How does a small helical protein get a grip on a surface that mixes greasy side chains with charged and polar ones? Covering hydrocarbon releases water, which is favorable, but a buried polar group needs a new partner. That was the problem posed by the endoribonuclease EndoA from an unclassified Clostridium.

The target sequence: MKKEKYEIGDIVFVSKYKYENGEDGNNHLFVIISNDNEYIPIEYFGMIVSSQIKKAKYKSNVKIIKNNENGLHQDSIVKCDYIYKFPSKNIVMKIGRVDIDDYLKFIEIYNKFLEKVNEKITEKINL

The starting binder, a 63-residue miniprotein: MKEEVEELVKRLFSLLKQALRRGNTEAQHAFRKFAREIEDAESAEEVERNVERTEKKLEKFAK

Predicted structure:
């Protein structure tokens, strides 16, 4: 049994993970954005990749065009508003990798999503 | 008052980022619940209570 190491930007197929509400999810693509900082990571963190391309209109979703490097069979979106955690043992395979510019954009959008909440707080206290 | 709000917001952000660096992704659920509660808040007092409650939760995840 060999342990595999995945890298930031890898697009992986994950058999089991938890949705944000705690319910079980299965069989979905993720872009890896971080890990547990172990030499051989036991857990990875990622953002959902979805083929529901019409949802690219939402500002926290980023469209990615299929290409040979990312291995996508169709144009997709990355949902950048939530970071999921899943154990390495639940990663079935890597299908490709996004480039550094895409990775940086996903992180930027995540941070902007968080900052939007701060704007709402300011509005509610009438400052 | 603006300075107090800005400090409060920065603290919640800092705690969320710290929790994420520790791998406690459930902190995101607490933060998103807080965001929904703020949208429904009807007074500054209600906002303050929600902020204090959220701060306590995020501190647990950031440790």
């Amino acid at each position: 049994m060999k342990k595999e190491k995945y890298e930031i930007g890898d697009i992986v197929f994950v058999s089991k993970y938890k949705y944000e509400n705690g319910e079980d999810g299965n069989n979905h693509l993720f872009v890896i954005i971080s890990n547990d900082n172990e030499y051989i990571p036991i857990e990875y963190f990622g953002m959902i990749v979805s083929s529901q391309i019409k949802k690219a209109k939402y500002k926290s979703n980023v469209k990615i065009i299929k290409n040979n490097e990312n291995g996508l069979h169709q144009d997709s979106i990355v949902k950048c508003d939530y970071i999921y955690k899943f154990p390495s043992k639940n990663i079935v395979m890597k299908i490709g990798r996004v480039d550094i510019d895409d990775y940086l954009k996903f992180i930027e959008i995540y941070n902007k999503f968080l900052e939007k909440v701060n704007e709402k707080i300011t509005e509610k206290i009438n400052l | 008052m603006k300075e107090e709000v800005e400090e409060l917001v920065k603290r919640l952000f800092s705690l969320l980022k710290q929790a994420l660096r520790r791998g406690n992704t459930e902190a995101q659920h607490a933060f998103r619940k807080f965001a929904r509660e703020i949208e429904d808040a009807e007074s500054a007092e209600e906002v303050e209570r929600n902020v204090e409650r959220t701060e306590k939760k995020l501190e647990k995840f950031a440790k």

All structures and binding effects here were computed estimates, and would need experiments to confirm them. Each design was built on the best so far, the incumbent, and compared with it.

## Design 1: I38M

We began in the binder's second helix, replacing branched I38 with flexible methionine. The starting binder had no reliable placement on the target, so I38 had no assignable partners. Predicted affinity was lower. The variant had no reliable placement either, leaving no contacts to explain the loss.

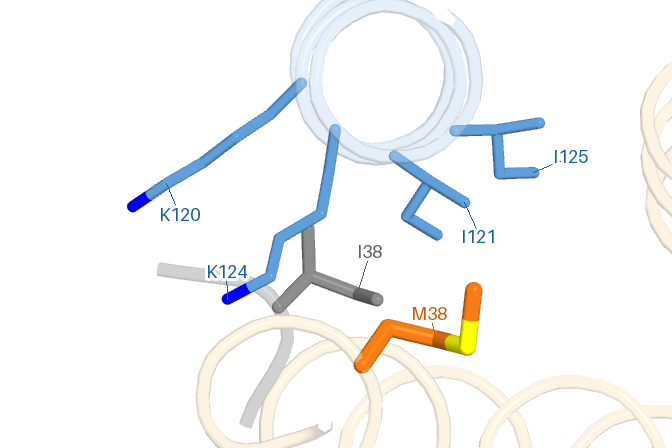
I38M near target K120, I121, K124 and I125, with the old side chain gray, the new one orange and target residues blue. Only one of the repeated predictions is pictured each time, with dashes for its possible hydrogen bonds; the text goes by what most predictions agree on, which may be fewer bonds.

## Design 2: R32K

On the same helix, R32K exchanged one positive side chain, with no known partners, for another. Predicted affinity was about the same. The pose remained uncertain, and the starting binder stayed the incumbent.

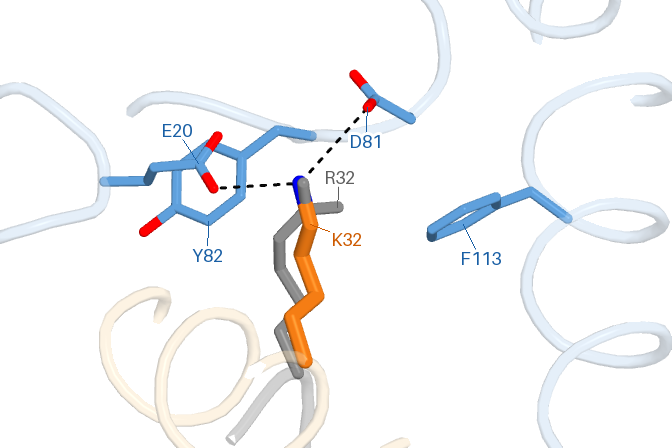
R32K with target E20, D81, Y82 and F113.

## Design 3: A35E

A35E put an acid in place of a small helix 2 alanine, again without defined contacts. This replacement was expected to hurt. With no trustworthy pose before or after, the reason stayed open.

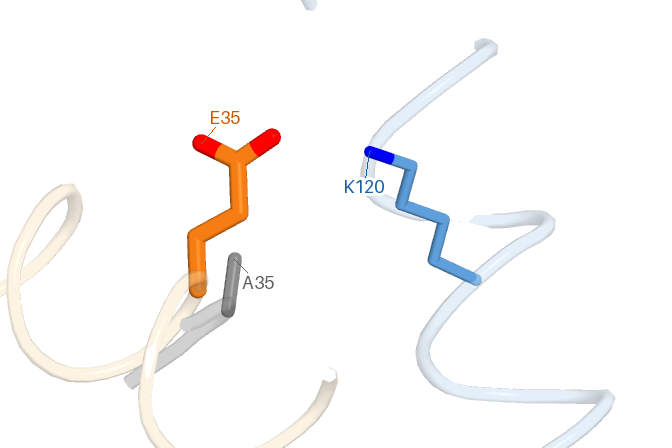
A35E near target K120, with the old binder laid onto the new pose.

## Design 4: T25V and R32L

Next came paired replacements in helix 2, T25V and R32L, trading a hydroxyl and a charge for hydrocarbon. Neither old residue had established contacts. The design was predicted to bind far more tightly, and it became the incumbent.

Now there was a credible pose. Binder V25 rested against target F45 and I83, while L32 nestled against Y82, F113 and V117. These largely nonpolar patches probably welcomed side chains that shed water easily, though neither replacement could be credited alone.

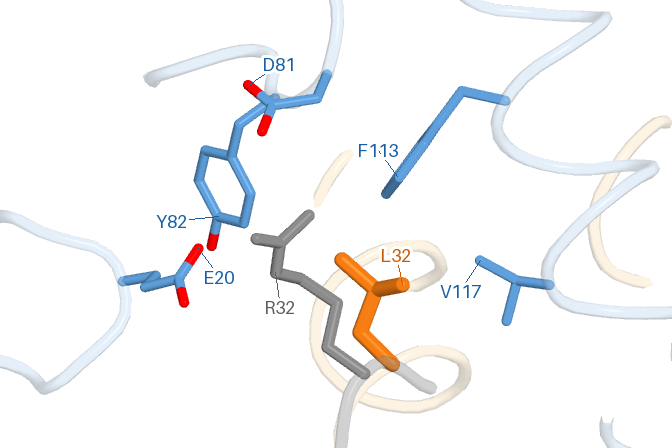
R32L with target E20, D81, Y82, F113 and V117.

## Design 5: E6L

In helix 1, E6 only grazed target N126, and we replaced it with leucine. Predicted affinity was higher, so E6L was carried forward. L6 lay against target T122 and I125, plausibly covering them better than a carboxylate could. Elsewhere, binder K2 gained contact with target N126, and binder E39 made a backbone hydrogen bond to target K124.

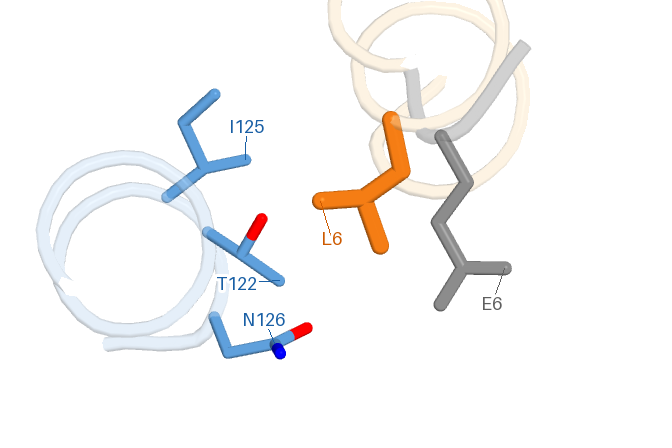
E6L with target T122, I125 and N126.

## Design 6: F31R

The ring of F31, in helix 2, sat against target V117, N118 and I121. With F31R, the binder was predicted to bind much more weakly. It no longer had a dependable pose, presumably because a water-loving charge was a poor substitute for an aromatic ring on that mostly greasy stretch of helix.

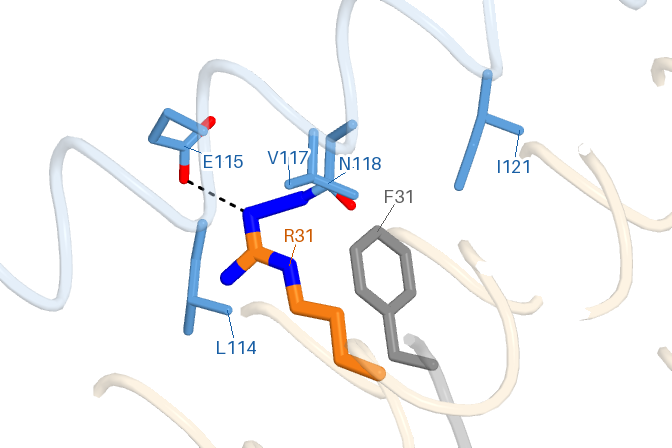
F31R with target L114, E115, V117, N118 and I121.

## Design 7: V5Y and E26Y

This design introduced tyrosines through V5Y in helix 1 and E26Y in helix 2. V5 had touched target I125, and E26 had leaned on target K85 and formed a salt bridge with it. Together, the replacements were expected to hurt.

Y5 still met I125, while Y26 hydrogen-bonded to target E43 and lay against F45. Those new contacts may not have repaid the lost salt bridge, but the extra bulk at position 5 could also have been responsible.

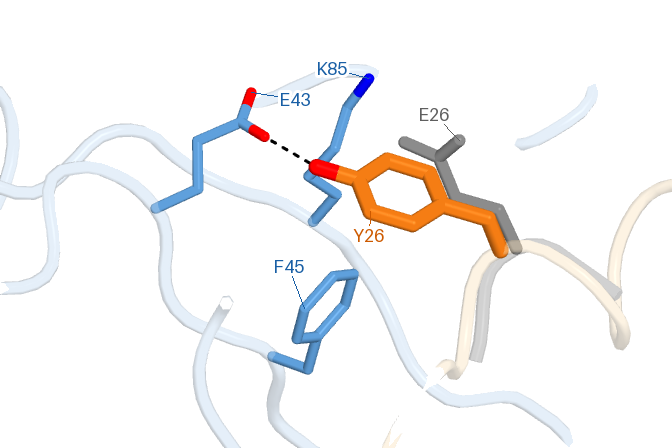
E26Y with target E43, F45 and K85.

## Design 8: A35L and A41S

A35L enlarged a helix 2 residue that sat against target I121, and A41S added a hydroxyl to a loop residue that brushed target K124. Predicted affinity was far lower, and the pose became uncertain. Leucine may have crowded a space sized for a methyl group, although the serine's share could not be separated out.

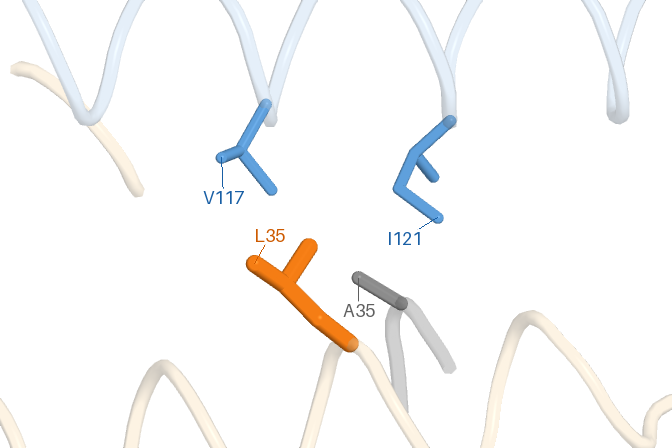
A35L with target V117 and I121.

## Design 9: A35K

A35K alone then put a long, positive side chain where alanine met target I121. This was expected to hurt badly, and no convincing pose emerged. Glutamate, leucine and lysine had now all appeared at position 35 in losing designs. They differed in charge but all exceeded alanine in size, which suggested a shortage of room.

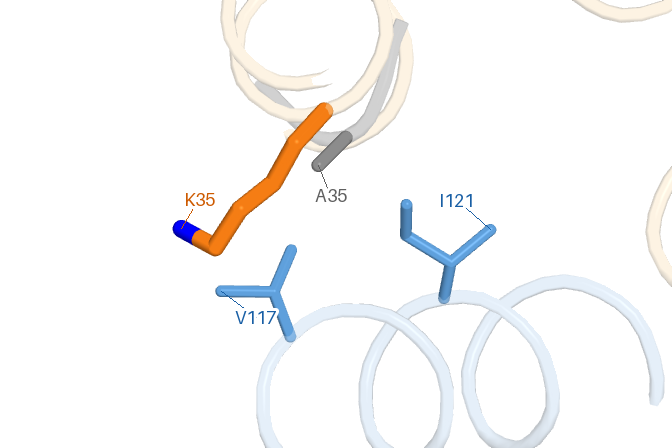
A35K with target V117 and I121.

## Design 10: G23N

In the loop between the first two helices, G23 had no persistent contact with the target. With G23N, the binder was predicted to bind more tightly, giving us a new incumbent.

N23 hydrogen-bonded to target S34 and the backbone of N35, and it rested against F45. Asparagine tolerates many of the turn shapes that glycine adopts, so it probably preserved the loop while its amide reached polar partners.

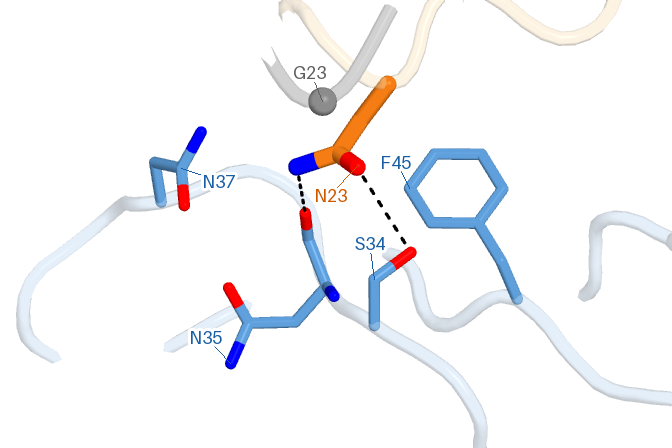
G23N with target S34, N35, N37 and F45.

## Design 11: E26P

E26P placed proline near the start of helix 2, where glutamate had formed the salt bridge with target K85. Predicted affinity fell sharply, and the binder could not be placed reliably. As with tyrosine, the charge pairing was gone, a plausible common cause. Proline's rigid ring may also have disturbed the backbone.

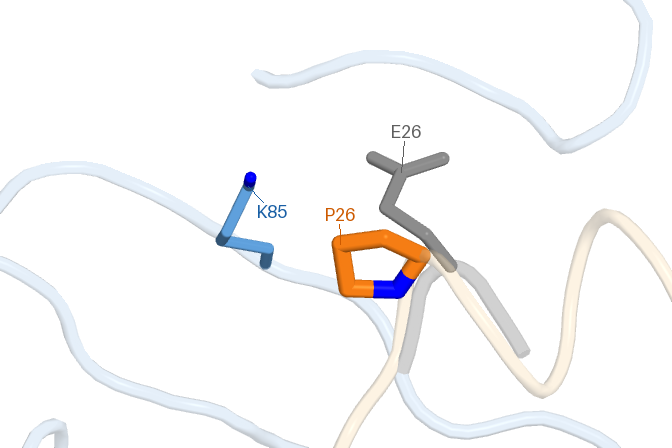
E26P near target K85, with the variant laid onto the earlier design's pose.

## Design 12: L6V

L6V shortened the helix 1 leucine that covered target T122 and I125. The design was predicted to bind more weakly. V6 only skimmed target I125 and N126, and although binder V9 picked up contact with I125, that apparently did not compensate. Being nonpolar seemed insufficient here without leucine's reach.

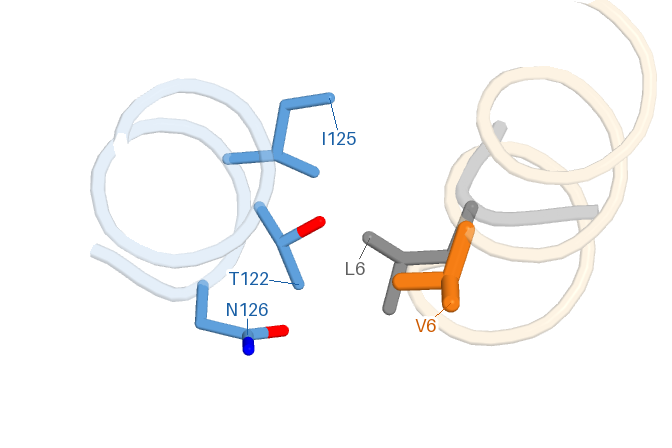
L6V with target T122, I125 and N126.

## Design 13: L16R

Farther along helix 1, L16 made only glancing contact with target L114. The replacement L16R was expected to hurt severely, and the pose lost its definition. So light a contact did not explain so large a loss. Perhaps leucine helped hold the binder's own helices together, or the charge was unwelcome beside L114.

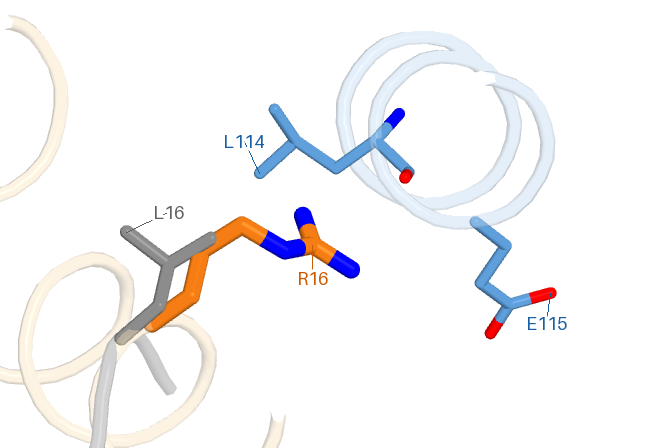
L16R near target L114 and E115, with the variant laid onto the earlier design's pose.

## Design 14: K56R

In helix 3, K56 had no lasting contact with the target. K56R left predicted affinity essentially unchanged and was not kept. Arginine found no steady partner either, as one might expect for a like-charged exchange away from the interface.

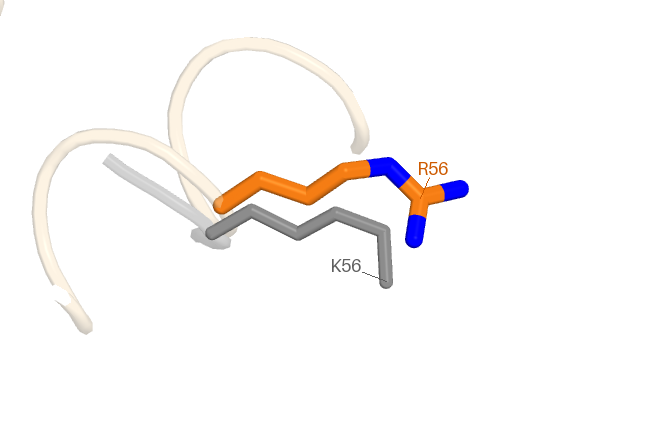
K56R, with no target residue close enough to be drawn.

## Design 15: L20F

L20, late in helix 1, lay against the ring of target Y110. With L20F, the binder was predicted to bind far more weakly, and it lacked a well-defined pose. Pairing aromatic rings can be favorable, but the larger, flat phenylalanine may not have fitted the available space.

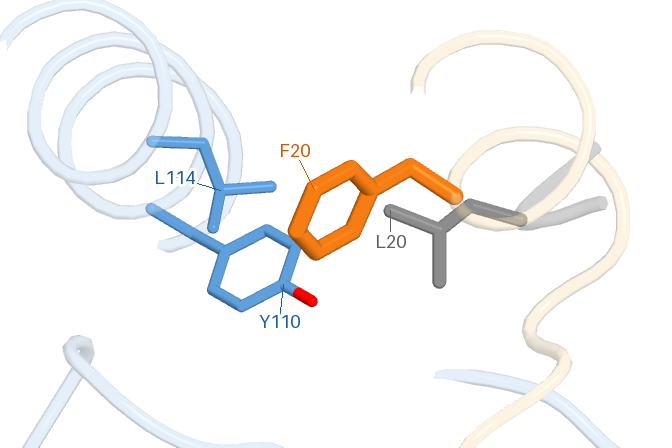
L20F near target Y110 and L114, with the variant laid onto the earlier design's pose.

## Design 16: L20V

L20V put a smaller side chain at that same contact with target Y110. Predicted affinity was much lower. V20 made only faint contact with target Y110 and L114. Since both larger and smaller nonpolar residues had lost, the position appeared to depend on leucine's particular length and shape.

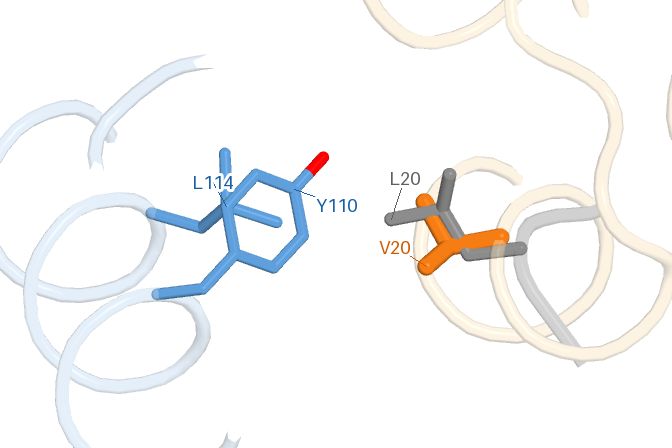
L20V with target Y110 and L114.

## What the target asked for

The best binder was design 10, carrying E6L, G23N, T25V and R32L. It had a confidently modelled interface and was predicted to bind far more tightly than the starting binder.

Its sequence: MKEEVLELVKRLFSLLKQALRRNNVEAQHAFLKFAREIEDAESAEEVERNVERTEKKLEKFAK

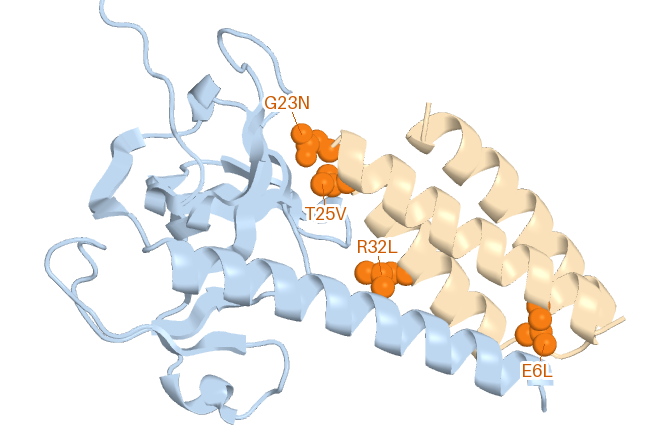
The final complex, with the target pale blue, the binder pale orange and side chains that differ from the start as orange spheres.

The predictions favored a fitted nonpolar face along the target's helix from Y110 to I125. On the binder, that meant leucines at 6 and 20, aromatic F31 and small A35, with V25 and L32, introduced together, extending the coverage to target F45, I83 and Y82. Binder F13 and F34 also lay against that helix, but were never varied.

Around this face, the predictions favored polar groups with partners: N23 for target S34 and N35, and probably an acid at 26 for K85. Binder Q28 hydrogen-bonded to target I83 and Y110, and R36 paired with target E20, though neither was tested.

They disfavored arginine at 16 or 31, bulk at 35, proline at 26, and either shortening the leucine at 6 or resizing the one at 20. In these models, hydrocarbon paid off where its shape matched the target.